Target, a bacterial sugar O-acyltransferase of the NeuD sialic acid O-acetyltransferase family: MADQPKLLIVGAGGFGRTVAETVLRQGGYELAGFLDDGLAAGDTVFGRPVLGPLDAIDQQALQAECAIVAIGDNQVRADMHARLVGRGLEVVTVIHPDASVAPSASVGDGVVVMGGVVVGTEAQLGNGVIVNAGATVDHHAVVEEFGHVGAGSVLAGGARVGERAWLRAGCVLGYRAEVEPGRILPPGTVLGE

Starting design, a 63-residue minibinder: AAFYVRTPSGLYEFSRRGREVLVRRVARAGDVAPDRAALARLAREFLALRGDRGLDDLTIRFR

Predicted starting complex, target first:
């Protein structure tokens, strides 16, 4: 058997299933199972068990050394991330095999980068950031902690997505455009000059 | 914060803590075996590219 660390996925909704498929496809971790409030313990997702509800994080029987939070809601994701760290699990970053992440980019813990993504030269992704399928985070752009760059969105050079801000699908931020913390942009929003 | 380099053997996470650089394969690529000497060179190369200092005293650790 491989000596891969065991990974717990927190969340088994649509996004959690997408992250699980990425992990199973690319290796590097042994998927131990899921926590989710909408499924029963013993249910399976891609042949791996649901181990309990989200509050099971506080129970020590999970037998995983690594975790990732695959929950779209930014505040819930931040809360789960902090709880996992507080329980001694390493919160890891998952990068899809079809994503392109520049080596000069700085990437935090607990980041999810989905397929078709480009993360450019010297971009910065804070802890718990989601860069969803097909998005572009161009050179020197910044996505602060627990921000979410929705599918197909484009951040031009130097753009900044504030902490816990959520760009929904297909948003475009112009050169050095800024989205304040916590702001939610509807799909297709174009900002910046 | 870490940086990530895709190589023929997989995707590698590089994280620096002082004089240590931790290198972890976070995704596999086929059956290509890791080349630890090459990964150590990549760590120093990309830290230098990023403008980091103190590169002569690094300990490269593999996880």

The site consisted mostly of target loops, around Gln26 to Tyr29 and from Glu90 to Asp109. The binder's first strand lay across it, with Tyr4 against target Thr93, Ile95 and Val107, and Arg6 hydrogen bonding to the backbone of target His96 and Ala99. Binder Val5 and Phe46 met target Pro103, while binder Arg24 and Arg63 formed salt bridges with target Glu90. All structures and binding outcomes here were predicted, with no affinity measurements behind them.

Each design changed residues of the binder and was compared with its parent, the best design up to that point.

Changing Phe3 to Tyr, Arg24 to Met and Arg50 to Gln was predicted to impair binding severely. No reliable pose emerged. In the parent, Phe3 and Arg50 only grazed target Pro103, whereas Arg24 paired with target Glu90. Neutral methionine cannot form that salt bridge, a plausible cost, though the changes were not tested separately.

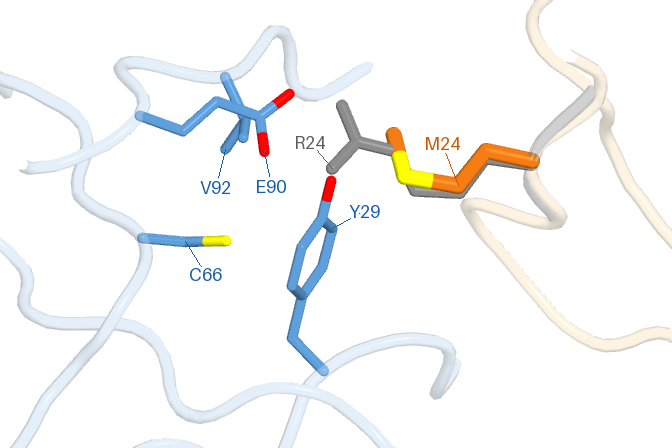
Arg24 to Met, laid onto the parent's pose near target Tyr29, Cys66, Glu90 and Val92, with the old side chain gray, the new one orange and target residues blue. Throughout, dashed lines are the polar contacts of just the one model drawn; only those that persist from model to model count as bonds in the text.

With Arg6 to Ile, Ala27 to Asp and Arg63 to Lys, predicted affinity was far lower, and the binder could not be placed with confidence. Arg6 had bonded to the target backbone and rested on Pro97, and isoleucine has neither its reach nor its hydrogen-bond donors. Putting a charge beside target Gln26, or altering a partner of target Glu90, may also have contributed.

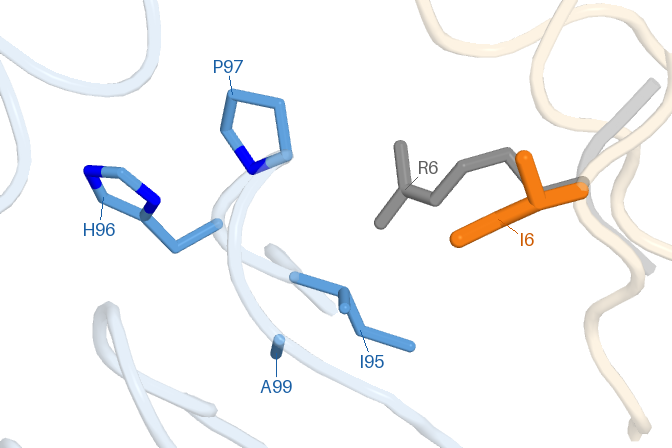
Arg6 to Ile beside target Ile95, His96, Pro97 and Ala99.

The design with Arg24 to His and Arg28 to Lys was much less likely to bind, by the model. Its pose was uncertain. Histidine is short and mostly neutral, a poor substitute in the salt bridge to target Glu90. Arg28 had bonded to target Gln26 through its backbone, which lysine could in principle also do.

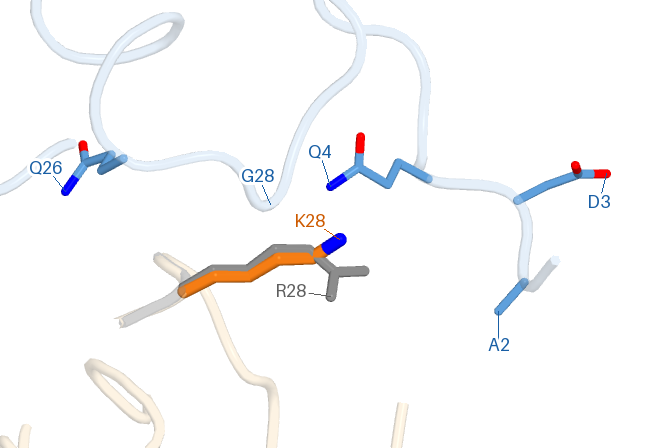
Arg28 to Lys near target Ala2, Asp3, Gln4, Gln26 and Gly28.

Val26 to His with Arg28 to Thr scored below the parent. Valine had only brushed the target's Gln26 to Tyr29 stretch, while histidine lay against target Thr93 and Val94 and bonded to the backbone of Thr93 and Ile95. Thr28 kept the backbone link to target Gln26 and added a hydrogen bond there, and binder Arg6 gained one to the backbone of target Pro97. These added contacts did not account for the decline.

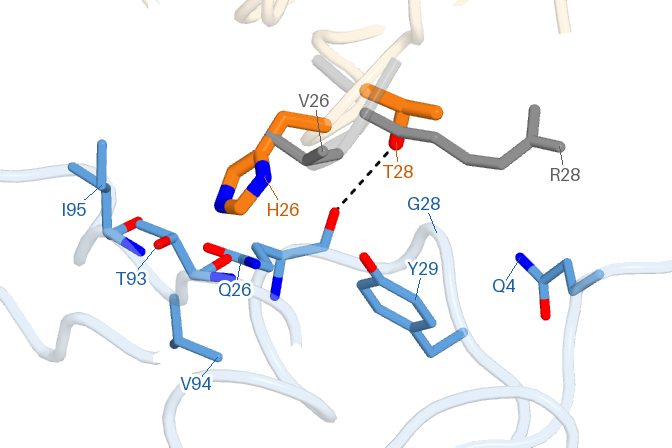
Val26 to His and Arg28 to Thr among target Gln26, Gly28, Tyr29, Thr93, Val94 and Ile95.

Ala1 to Gln, Arg6 to Asn and Arg28 to Leu together scored far below the parent, leaving no dependable pose. Ala1 had been marginal, and Arg28 had bonded through its main chain, so Arg6 was the likeliest source of the loss. Asparagine can donate hydrogen bonds but may be too short to reach the backbone of target His96 and Ala99.

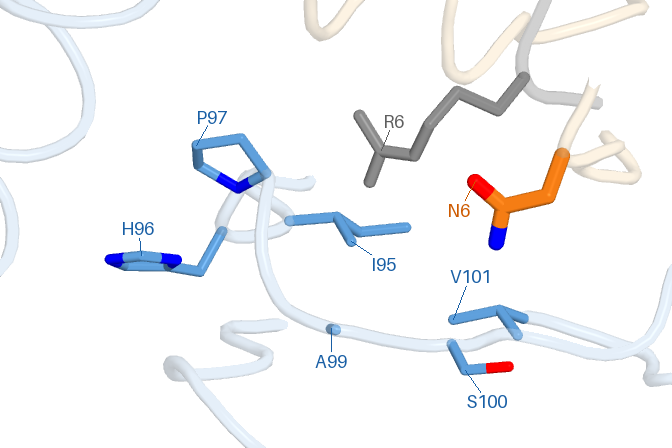
Arg6 to Asn beside target Ile95, His96, Pro97, Ala99 and Val101.

Changing Arg28 to Tyr and Ile60 to Val was predicted to improve binding. Tyr28, on the third strand, preserved the backbone bond to target Gln26 and also settled against target Gly28. Glycine leaves its backbone exposed, offering a surface that can suit a flat ring. Position 60 made no lasting target contact with either residue, though an effect through the fold remained possible. This design became the parent.

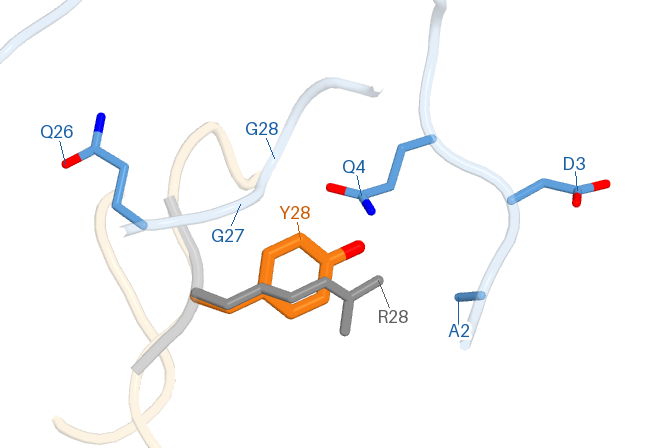
Arg28 to Tyr near target Gln4, Gln26, Gly27 and Gly28.

Predicted affinity was lower after Ala2 to Ser and Tyr28 to Lys. Both positions kept their backbone bonds, to target Val107 and Gln26 respectively, but the contact with target Gly28 disappeared. This supported a role for the ring, although the serine's effect was not isolated.

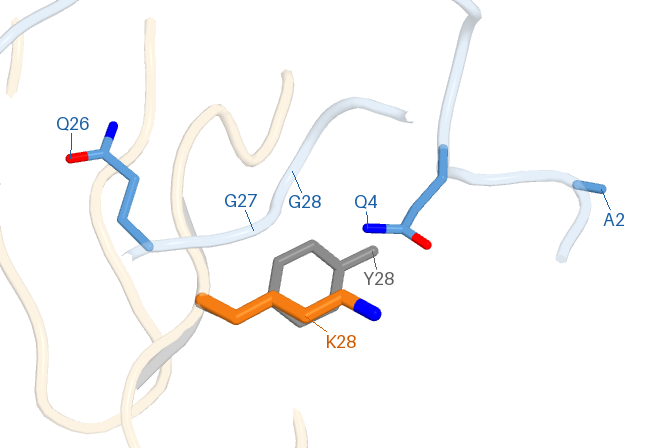
Tyr28 to Lys near target Gln4, Gln26, Gly27 and Gly28.

Arg6 to Glu, Val26 to Ile and Phe46 to Leu made the design far less likely to bind, by the model. No trustworthy pose was found. Glutamate cannot donate a hydrogen bond to the backbone of target His96 as arginine had, and leucine removed the aromatic face from target Pro103. Either could have mattered, as could the extra bulk at the lightly engaged position 26.

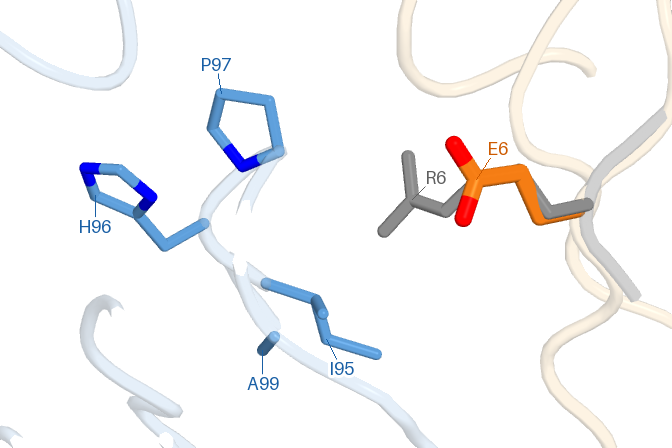
Arg6 to Glu, laid onto the parent's pose beside target Ile95, His96, Pro97 and Ala99.

The pairing of Val26 to Asn and Arg63 to His was predicted to impair binding. Asn26 formed hydrogen bonds with target Gln26 and the backbone of Thr93, but His63 lost the salt bridge to target Glu90. Binder Arg6 also moved its backbone bond from target His96 to Pro97. The new polar contacts apparently did not repay what was lost.

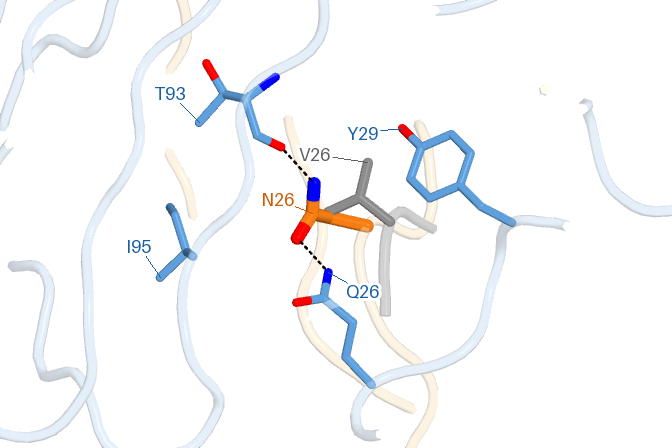
Val26 to Asn among target Gln26, Tyr29, Thr93 and Ile95.

Phe46 to Trp, made alone, scored above the parent. This helix position still rested on target Pro103, now with a broader ring, a favorable partner for proline. One helical turn away, binder Arg50 gained hydrogen bonds to the backbone of target Pro103 and Ser104 and leaned against Ser104. The tryptophan may therefore have helped both directly and by seating the helix better. It was carried forward.

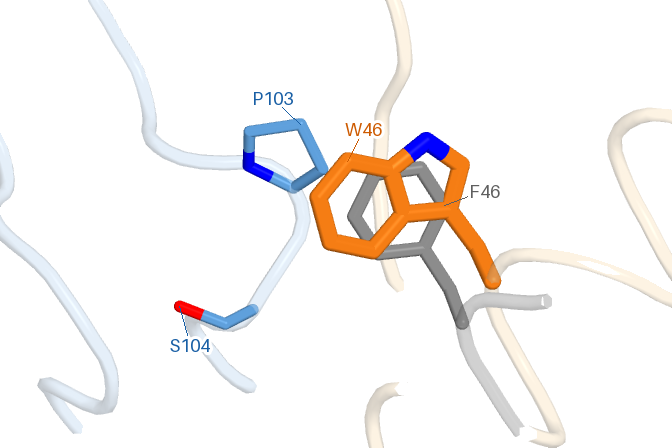
Phe46 to Trp beside target Pro103 and Ser104.

With Ser15 to Arg, Asp52 to Glu and Arg53 to Glu, predicted affinity was higher. Ser15, on the second strand, had made no stable target contact, but the longer, positive arginine reached target Asp109 and formed a salt bridge. Loop positions 52 and 53 stayed clear of the target. The bridge was the most visible explanation, although the shift in loop charge could have contributed. All three changes passed into the new parent.

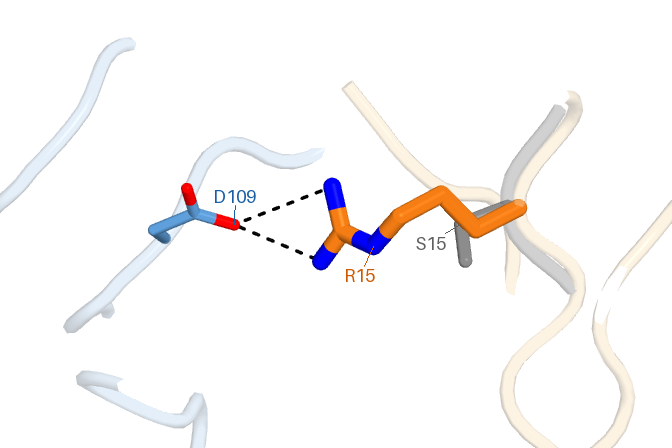
Ser15 to Arg beside target Asp109.

The design carrying Ala2 to Gly, Leu11 to Phe and Arg25 to Ala was less likely to bind, by the model. Gly2 retained the backbone bond to target Val107, and Ala25 gave up a faint contact with target Gly28. Phe11 spread beyond target Ile95 onto Pro97 and Val101, and the pose shifted. Binder Tyr4 traded target Thr93 for Val101, while Arg15 gained a bond to Thr93. Binder Arg6 lost its His96 bond and Pro97 packing, bonding to the Pro97 backbone instead. The larger ring may have displaced the first strand.

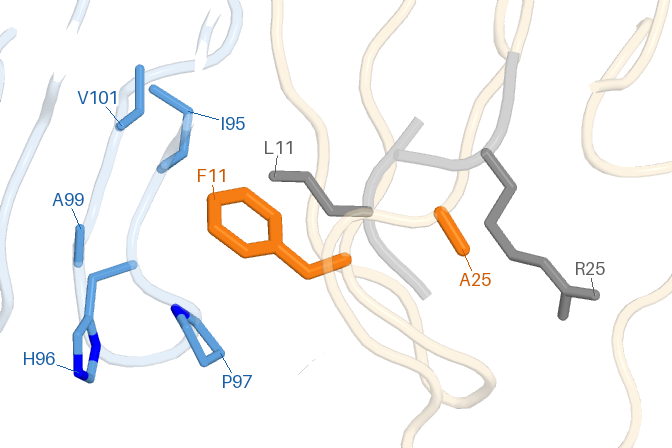
Leu11 to Phe and Arg25 to Ala, with target Ile95, His96, Pro97, Ala99 and Val101.

Tyr12 to His left predicted binding about the same. Neither side chain held a contact with the target, consistent with a tolerant position on the second strand. The parent was retained.

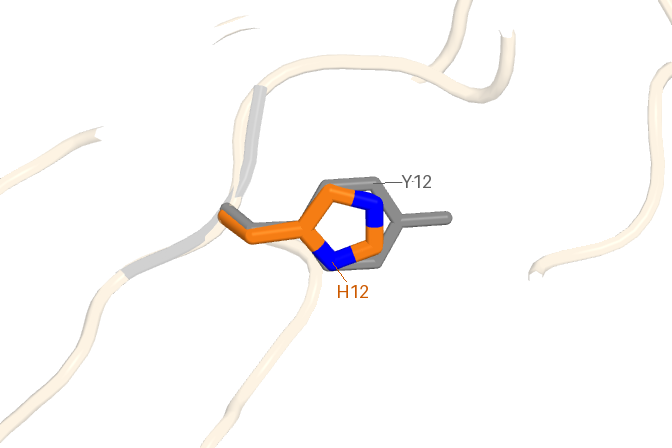
Tyr12 to His, with no target residue near enough to draw.

Phe3 to Trp, Leu11 to Val and Ala27 to Asp were predicted to impair binding greatly. The shorter Val11 no longer reached target Ile95. Trp3 moved onto target Pro103, while binder Val5 lost that contact. Asp27 still lay against target Gln26, but brought a charge with no salt-bridge partner. Binder Arg6 again exchanged its His96 bond and Pro97 packing for a bond to the Pro97 backbone. New contacts from binder Tyr28 to target Gly27 and from Trp46 to target Ser104 evidently did not compensate.

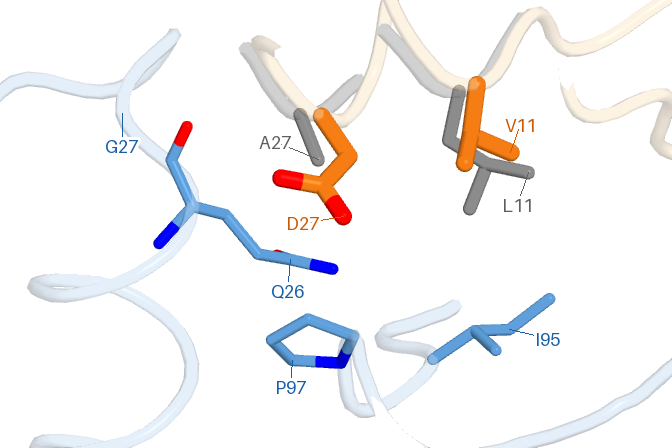
Ala27 to Asp and Leu11 to Val, with target Gln26, Gly27, Ile95 and Pro97.

Arg19 to Asp with Gly54 to Asp scored about level with the parent. Both loop positions remained away from the target, which probably explained why the added negative charge mattered so little. Neither change was kept.

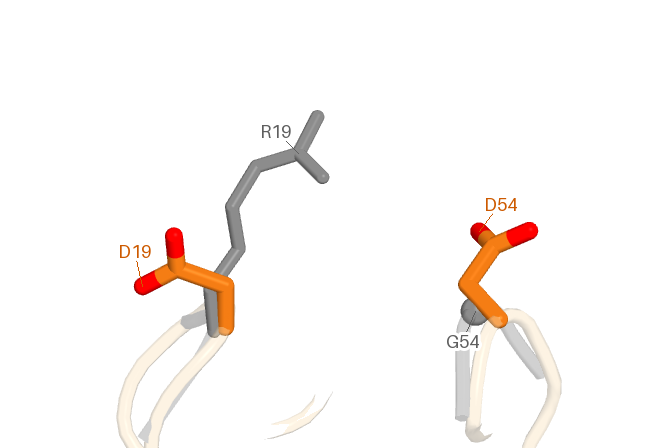
Arg19 to Asp and Gly54 to Asp, with no target residue near enough to draw.

Predicted affinity was lower for Arg24 to His, Val26 to Ile and Leu58 to Ala. His24 lay against target Tyr29 in place of the salt bridge to Glu90. Ile26 touched Tyr29, as valine did in this parent, and position 58 remained outside the interface. The missing bridge was the clearest difference, in keeping with the earlier designs that replaced Arg24.

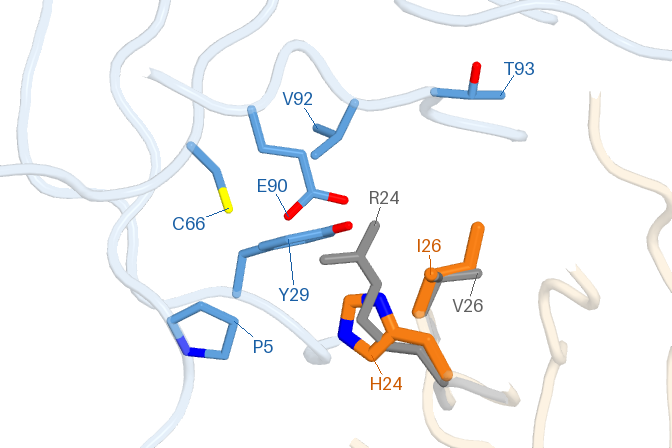
Val26 to Ile and Arg24 to His near target Tyr29, Cys66, Glu90, Val92 and Thr93.

Ala27 to His, on its own, scored below the parent. Alanine had fitted against target Gln26, whereas histidine lay on target Pro97. Binder Arg6 lost its packing there and switched its backbone bond from target His96 to Pro97, and binder Val26 left target Tyr29. The bulkier side chain seemed to intrude on the space Arg6 used.

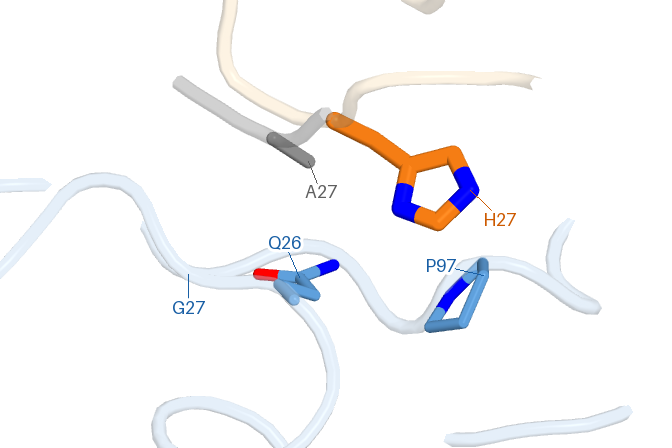
Ala27 to His near target Gln26, Gly27 and Pro97.

The best design overall carried Ser15 to Arg, Arg28 to Tyr, Phe46 to Trp, Asp52 to Glu, Arg53 to Glu and Ile60 to Val. It scored far above the start, with a confidently predicted interface.

Final design: AAFYVRTPSGLYEFRRRGREVLVRRVAYAGDVAPDRAALARLAREWLALRGEEGLDDLTVRFR

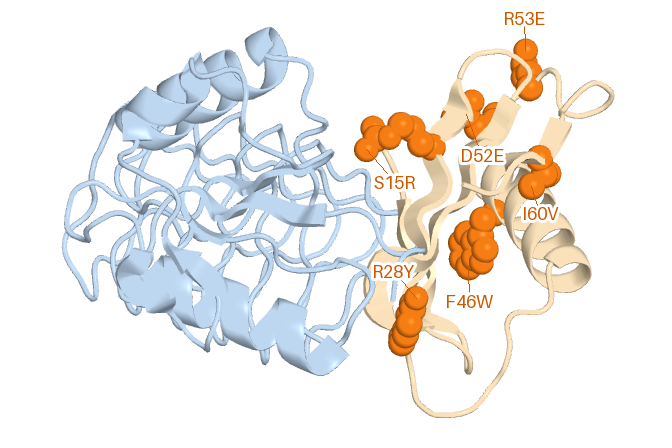
The final complex, with the target pale blue, the binder pale orange and side chains that differ from the start as orange spheres.

The predictions favored a binder anchored by main-chain hydrogen bonds from position 2 to target Val107 and from position 28 to target Gln26. Between them, Tyr4 and a medium-sized Leu11 covered target Ile95, and the long donor Arg6 reached the backbone of target His96 and Ala99. Aromatic rings suited target Gly28 and Pro103, supplied by binder Tyr28 and Trp46, with Arg50 bonding along target Pro103 to Ser106. The target's acidic residues were best met by arginines, at binder positions 24 and 63 for Glu90 and position 15 for Asp109.

The predictions disfavored designs that replaced Arg6, gave up a salt bridge to target Glu90, resized Leu11, or put bulk or charge at Ala27. Polar replacements for Val26 added hydrogen bonds without a predicted gain. Most of these lessons came from combined changes, and only the benefit of Trp46 and the cost of His27 were isolated at the interface. Binder positions 12, 19 and 54, away from the target, tolerated the changes tried.